# Mutating a helical minibinder against a Mycosphaerellaceae AB hydrolase-1 domain-containing protein

Target sequence: MSSSPTIIIVPGAWHRQFHIQPFLDEITRRGHRVQCVPLRNSYTDLPRPSWEDEVTHISRPIQHEINAGRDVCVLLHSYAGIPGSEALNRIVRAGGLEEQPGKGRLVRAIFFSAFTFPAGFVVDTKMFVGPDHPEFSIGDDGLAYHSKPYEAFFNDLSREDAQPYVDQIKPYYYILGGGQISSDDWKRIPRTIIGAKNDLSITKAALEQMWAEFRDEMQWIETGHTPFPAKPKYMADVILGHLV

Starting binder, 68 residues: MSEEEREAVRIIRMLGFLQKEYPWISLEDVLKFVERLVREKGVENPEGLRILEELREEYERERRRRGR

The predicted pose of the binder on its target:
Amino acid sequence: MSSSPTIIIVPGAWHRQFHIQPFLDEITRRGHRVQCVPLRNSYTDLPRPSWEDEVTHISRPIQHEINAGRDVCVLLHSYAGIPGSEALNRIVRAGGLEEQPGKGRLVRAIFFSAFTFPAGFVVDTKMFVGPDHPEFSIGDDGLAYHSKPYEAFFNDLSREDAQPYVDQIKPYYYILGGGQISSDDWKRIPRTIIGAKNDLSITKAALEQMWAEFRDEMQWIETGHTPFPAKPKYMADVILGHLV
Amino acid sequence: MSEEEREAVRIIRMLGFLQKEYPWISLEDVLKFVERLVREKGVENPEGLRILEELREEYERERRRRGR
């Protein structure tokens, strides 16, 4: 086997590298290159990004590895599937699936409890989350908050063990207006679609609807939404098992 | 049913389900897109048209509830 691809993981909304770190450590311990690319929207100490800023933030690390001669596997978690799919479209259009002298290739896209929108769907209208949907809110600061992160994300851990991870769940810039998945080019990438059976953030029924076109390719694991801190070795087994 | 219509109905089914389940997915954005998809792809499938009707009714209820 030639050298394995660099794994680039993009965690979902509200998540930080802290939530992924035990998985990153295990992948590194096993001799693989791995990078965590948190959503640009998660850097709330910086100005609010545009949709273009978010997509470019994800695509640049991927293209950098390719330009350096390394193959890349991209792992998109949860909400990251949305800007991540558009970033993947750009890599494909830039020739990322083609053999190019001195460059690597984008060899796999792994979607873990992830979703995206159809080509041409434009997110143009702000969603105002009212009392009927209290787990999601937009604060006066323009940031999106999650009120029940333990229940939604960390049910692979006891509440006591989850508390440090819950404490690091942070609000993020909710990008509205003009964002879209511009094409289906990302579908040309060899793909892996993984659902979490115990996921309380994205239900099995919802994920099955999101991926109905690829239903026969779906795989299901016995985890919650964010199993990386609870089950880093298991997640490494699962993800590395899909490389080649 | 054509392949194009089949894909359109699959998308309509997905969006109709998701906007009900996840309040951060805009009903107005879904409705706009589904209306365009039905028109442009010539969707005649009863399930697809029923979902569009349900989205329209829900949108009107939300506007009245908000007083707009």

The site on this target has two main parts. One is a loop region rich in nonpolar side chains, including Phe115, Phe117, Pro118 and Phe121, with Phe136 on a strand. The other runs from Thr203 to Glu213 and includes a helix presenting Ala205, Ala206, Gln209 and Met210. The starting binder meets these surfaces with its first two helices and the loop between them.

All structures and binding outcomes here are computed predictions, with no experiment behind them. Each design is built on and compared with the reference, meaning the best design so far, initially the starting binder.

## Val30Leu/Lys32Tyr

Following Val30Leu/Lys32Tyr, the complex shows greatly impaired predicted binding. In the binder's second helix, Val30 rests on target Phe121, while Lys32 only grazes target Asp124. The mutant cannot be placed reliably on the target, so there are no new contacts to read. Leucine may crowd Phe121, but the tyrosine could also be responsible.

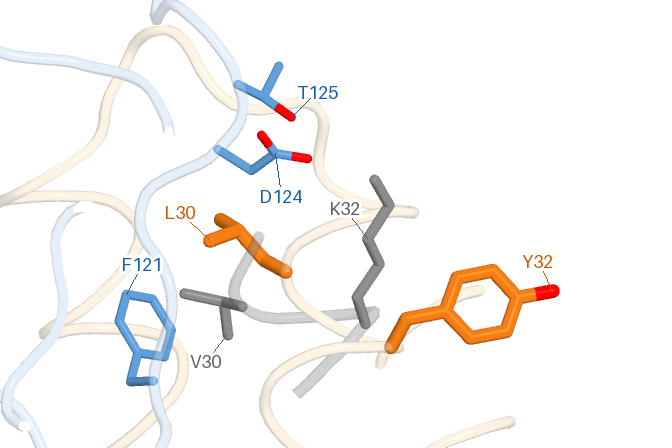
Val30Leu/Lys32Tyr overlaid on the reference pose near target Phe121, Asp124 and Thr125, with old side chains gray, new ones orange and target residues blue. Only one of the repeated predictions is pictured each time, with dashes for its possible hydrogen bonds; the description keeps to bonds found in a majority of the models.

## Arg13Glu/Phe33Leu

The binder bearing Arg13Glu/Phe33Leu is predicted to fall far short of the reference. Arg13, in the first helix, lies against target Gln209, and Phe33, in the second, covers target Pro118, Gly120 and Phe121. No dependable binding mode emerges for the mutant. A flat ring suits proline and exposed glycine backbone, so leucine plausibly covers them less well, although its effect cannot be separated from the charge reversal.

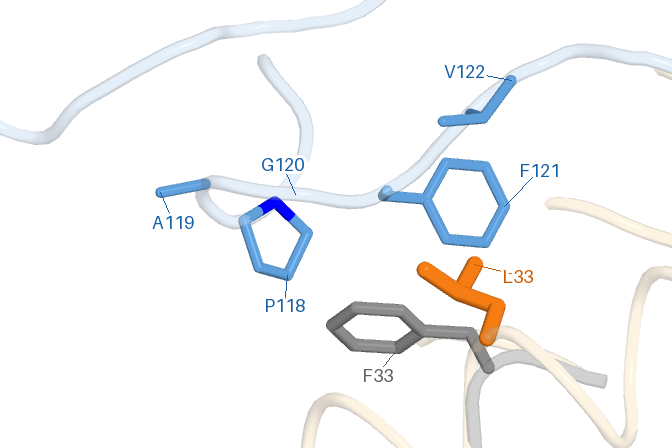
Phe33Leu overlaid on the reference pose beside target Pro118, Gly120 and Phe121.

## Glu7Gln/Arg13Tyr

Variant Glu7Gln/Arg13Tyr, modelled against the target, gives a large loss in affinity. Both positions are in the binder's first helix, where Glu7 brushes target Lys187 and Arg13 meets target Gln209. The mutant's placement is uncertain. Both designs that replace Arg13 fare badly, which suggests it matters, but each carries a second mutation.

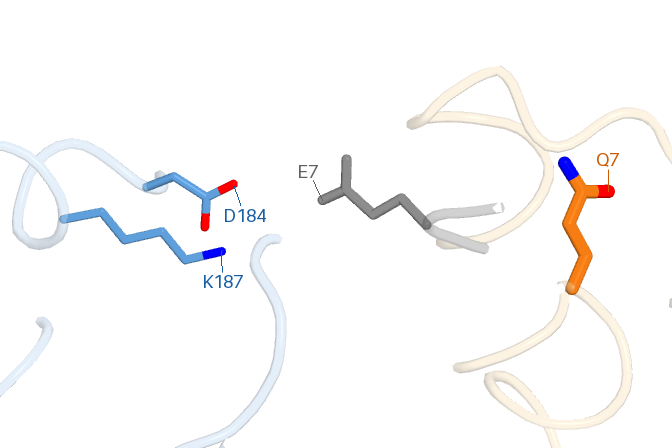
Glu7Gln overlaid on the reference pose near target Asp184 and Lys187.

## Lys32Asp

For Lys32Asp, the predicted effect on binding is unfavorable. The binder's lysine just reaches target Asp124, whereas the aspartate makes no lasting contact. Packing is also lost between binder Arg13 and target Gln209, binder Leu15 and target Pro118, and binder Leu18 and target Ala206. A negative charge near Asp124 may repel it enough to shift the binder.

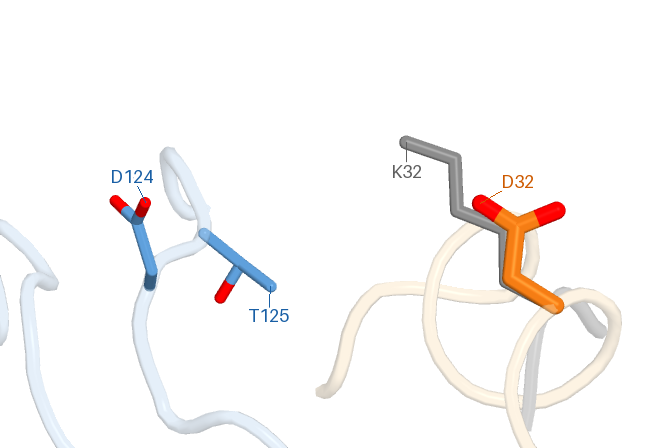
Lys32Asp with target Asp124 and Thr125.

## Ser26Ala/Asp29Thr

After Ser26Ala/Asp29Thr, the complex shows much weaker computed binding. Ser26, in the binder's loop, skims target Met127. Asp29, in the second helix, sits against target Phe121 and hydrogen-bonds to the backbone of target Asp124. The mutant has no trustworthy pose. Branched threonine may not reproduce that bond, and alanine removes the serine hydroxyl, so either could contribute.

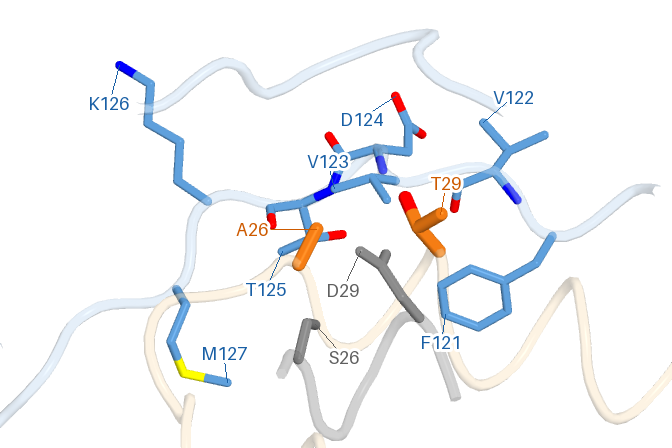
Ser26Ala/Asp29Thr overlaid on the reference pose along target Phe121 through Met127.

## Val30Ala/Phe33Met

The binder carrying Val30Ala/Phe33Met underperforms the reference by a wide predicted margin. Binder Val30 and Phe33 both press on target Phe121, with Phe33 extending over Pro118 and Gly120. The mutant finds no convincing fit. Shrinking one side chain and replacing the other's ring with a flexible chain probably erodes this shared hydrophobic surface.

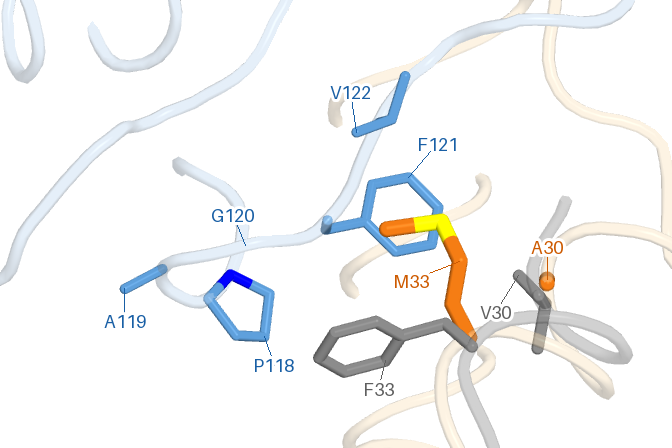
Val30Ala/Phe33Met overlaid on the reference pose beside target Pro118 through Val122.

## Phe17Leu/Leu27Phe

Against the target, Phe17Leu/Leu27Phe gives a large loss in predicted affinity. Phe17, in the binder's first helix, spans target Ala205, Ala206 and Gln209, while Leu27, in the second, hardly reaches target Met127. The new contacts cannot be assigned with confidence. Small alanines leave room for a broad ring that leucine may not fill, though added bulk at position 27 is another possible cause.

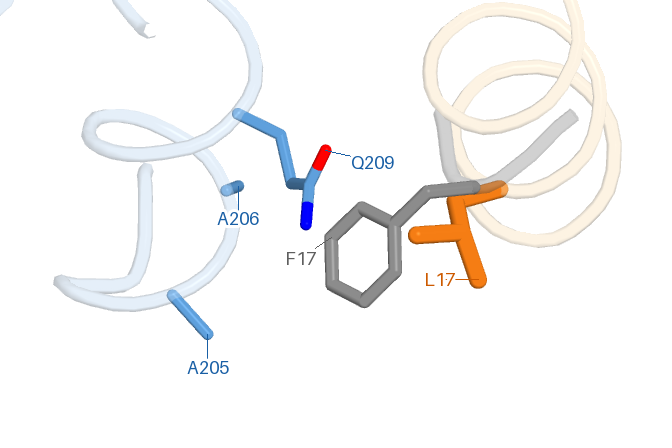
Phe17Leu overlaid on the reference pose against target Ala205, Ala206 and Gln209.

## Glu28Phe

The computed call on Glu28Phe is strongly unfavorable. Glu28, in the binder's second helix, has no persistent target contact, and the mutant cannot be positioned reliably. The contacts do not explain this result. The starting binder remains the reference.

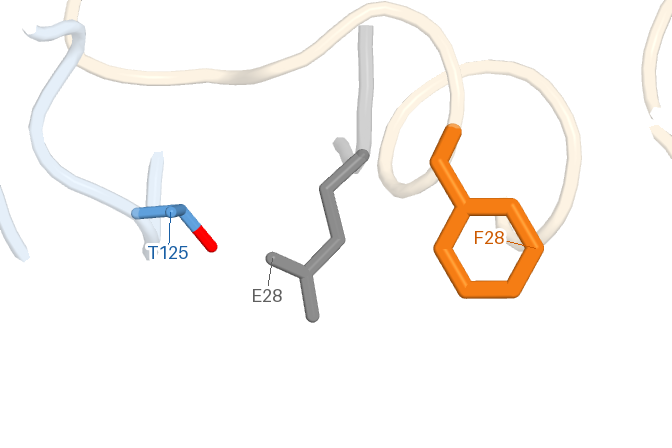
Glu28Phe overlaid on the reference pose near target Thr125.

## Arg10Glu

Following Arg10Glu, the complex shows improved predicted binding. Arg10, in the binder's first helix, lies against target Ala212 and Glu213, whereas glutamate only brushes target Ala212 and Arg215. Elsewhere, binder Tyr22 gains a hydrogen bond to the backbone of target Ser201, and binder Leu15 loses contact with target Phe117. The benefit may come from a small resettling of the binder, or from attraction to Arg215. This design becomes the reference.

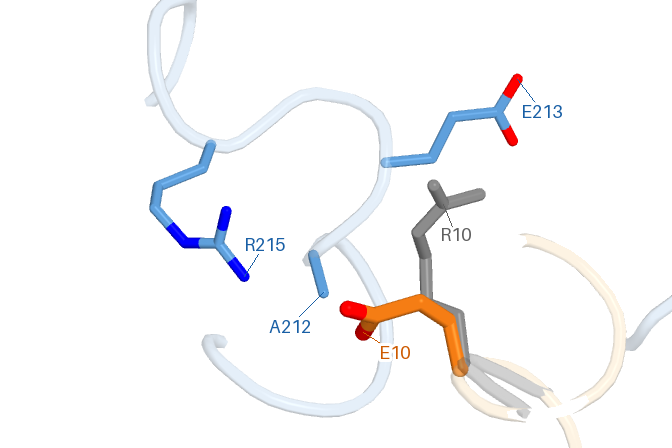
Arg10Glu with target Ala212, Glu213 and Arg215.

## Leu15Tyr

The binder bearing Leu15Tyr is predicted to do far worse than the reference. Leu15, in the first helix, sits on target Pro118, and the tyrosine version has no well-defined pose. A larger ring ending in a hydroxyl is probably hard to accommodate against this nonpolar patch.

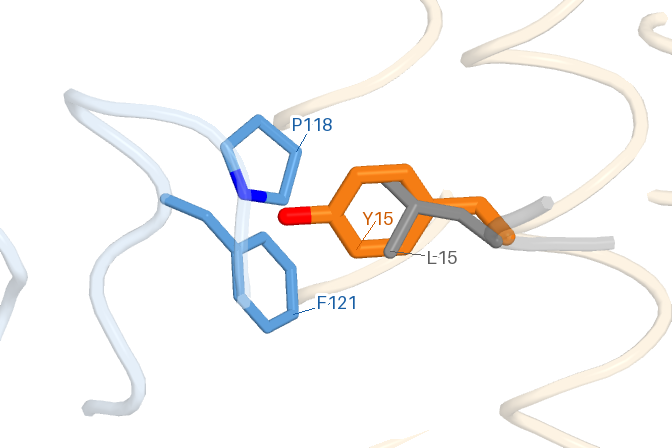
Leu15Tyr overlaid on the reference pose beside target Pro118 and Phe121.

## Lys20Ser/Arg66Lys

Variant Lys20Ser/Arg66Lys shows a steep drop in modelled affinity. Lys20, in the binder's first helix, makes no regular target contact, while Arg66, in the third, leans on target Phe128. Where the mutant sits is unclear. Arginine's flat guanidinium may suit that ring better than lysine does, or serine may weaken the first helix.

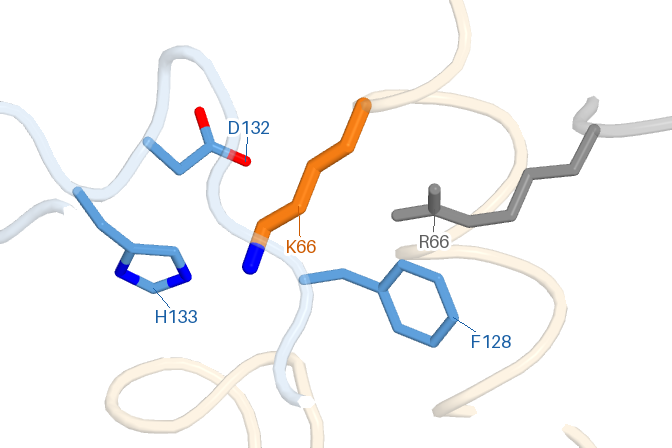
Arg66Lys overlaid on the reference pose near target Phe128, Asp132 and His133.

## Asp29Asn

Asp29Asn is evaluated for its effect on binding, and the prediction is favorable. In the reference, binder Asp29 touches target Phe121 and Thr125 but holds its negative charge close to target Asp124. Asparagine keeps the Phe121 contact and hydrogen-bonds to Asp124 and the backbone of target Val122. Binder Leu15 also regains target Phe117.

The likely explanation is that an amide of similar shape removes the repulsion and supplies a hydrogen-bond donor. Threonine is also neutral, but it has a different shape and was tried only alongside Ser26Ala. The reference now carries Arg10Glu/Asp29Asn.

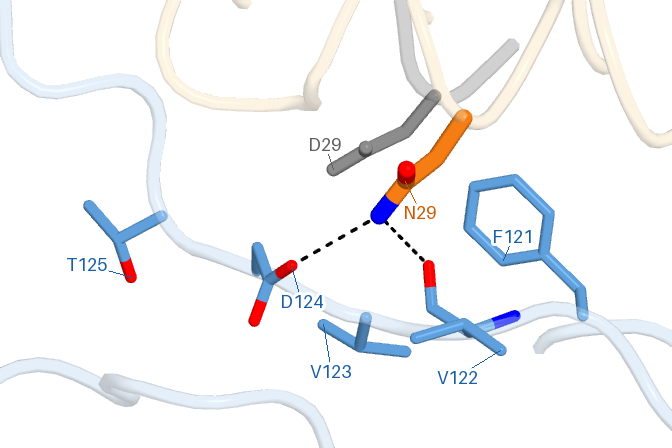
Asp29Asn with target Phe121, Val122, Asp124 and Thr125.

## Ser26Ala

With Ser26Ala alone, the complex shows severely impaired predicted binding. Binder Ser26 only grazes target Asp124 and Lys126, yet the mutant has no reliable placement. Because this serine immediately precedes the second helix, its hydroxyl may cap that helix and steady the loop. The result also means the earlier Ser26Ala/Asp29Thr loss cannot be pinned on threonine.

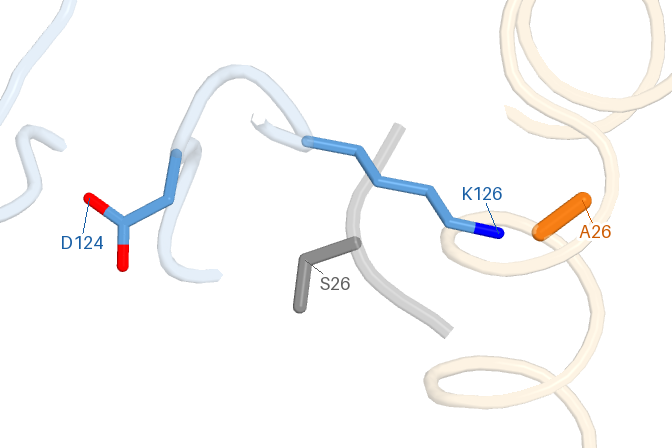
Ser26Ala overlaid on the reference pose near target Asp124 and Lys126.

## Ser26Lys/Glu62Asp

The binder carrying Ser26Lys/Glu62Asp is predicted to underperform the reference. Lys26 makes fuller contact with target Asp124 than serine did. In the third helix, however, Glu62 formed a salt bridge with target Lys126 that the shorter aspartate does not keep, and binder Tyr22 loses its hydrogen bond to the backbone of target Thr203. The lost bridge, the loss of the proposed serine cap, or both could outweigh the new contact.

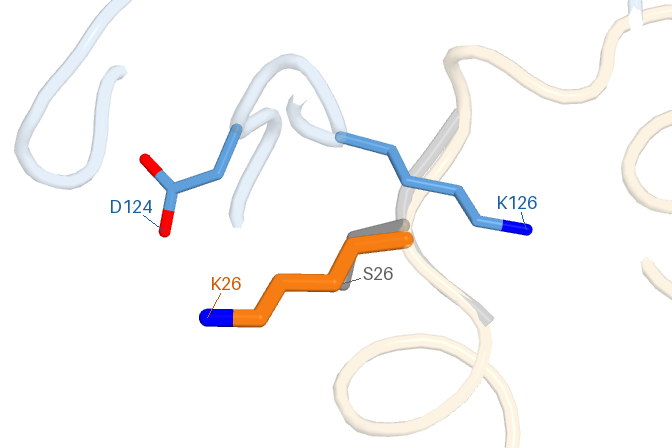
Ser26Lys with target Asp124 and Lys126.

## Glu10Arg/Gly16Ala

Variant Glu10Arg/Gly16Ala, modelled against the target, gives a gain in affinity. Binder Glu10 scarcely reaches target Ala212, while the restored arginine lies against Ala212 and forms a salt bridge with target Glu213. Binder position 16 has no stable target contact before or after, but alanine generally stabilizes a helix relative to glycine.

Removing Arg10 helped earlier, so the salt bridge should not automatically get the credit. The gain could come from alanine, from arginine in its new background, or from both. Both mutations are kept.

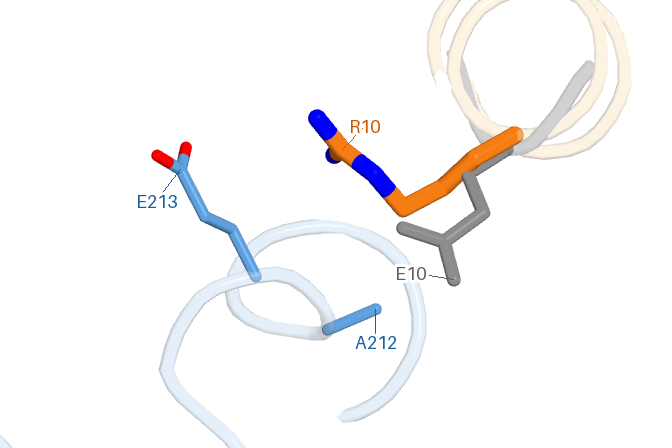
Glu10Arg with target Ala212 and Glu213.

## What the target wants from a binder

The best design overall is the starting binder with Gly16Ala/Asp29Asn, and its predicted binding is far better than the start's, with a confidently modelled interface.

Final sequence: MSEEEREAVRIIRMLAFLQKEYPWISLENVLKFVERLVREKGVENPEGLRILEELREEYERERRRRGR

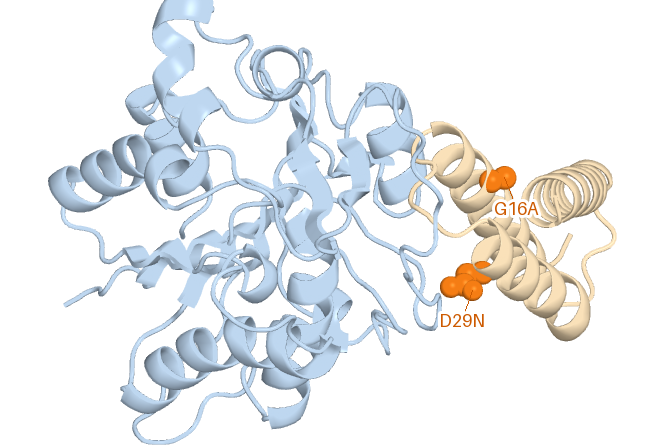
The whole final complex, with the target pale blue, the binder pale orange and the Gly16Ala/Asp29Asn side chains as orange spheres.

The predictions favor a closely fitted hydrophobic face. Aliphatic binder residues Ile11, Leu15, Ile25 and Val30 join the ring of Phe33 over the target's Phe117, Pro118 and Phe121 patch. Binder Met14 bridges target Pro118 and Met210, binder Phe17 and Leu18 cover the target helix around Ala206, and binder Trp24 meets target Phe115 and Phe136. Several of these were never mutated, so their support comes from modelled contacts alone.

Around that face, the models favor hydrogen bonds to the target backbone, from binder Tyr22 to Ser201 and Thr203, and from a neutral amide at binder position 29 to Val122. They also favor keeping binder Ser26. Alanine at 16 is supported only together with Arg10, and position 10 shows no settled charge preference.

The predictions argue against aspartate at binder positions 29 and 32, near target Asp124, and against tyrosine at 15, alanine at 26 and phenylalanine at 28. Replacing binder Arg13, Phe17, Val30, Phe33, Glu62 or Arg66 also looks risky, although that evidence comes entirely from paired mutations.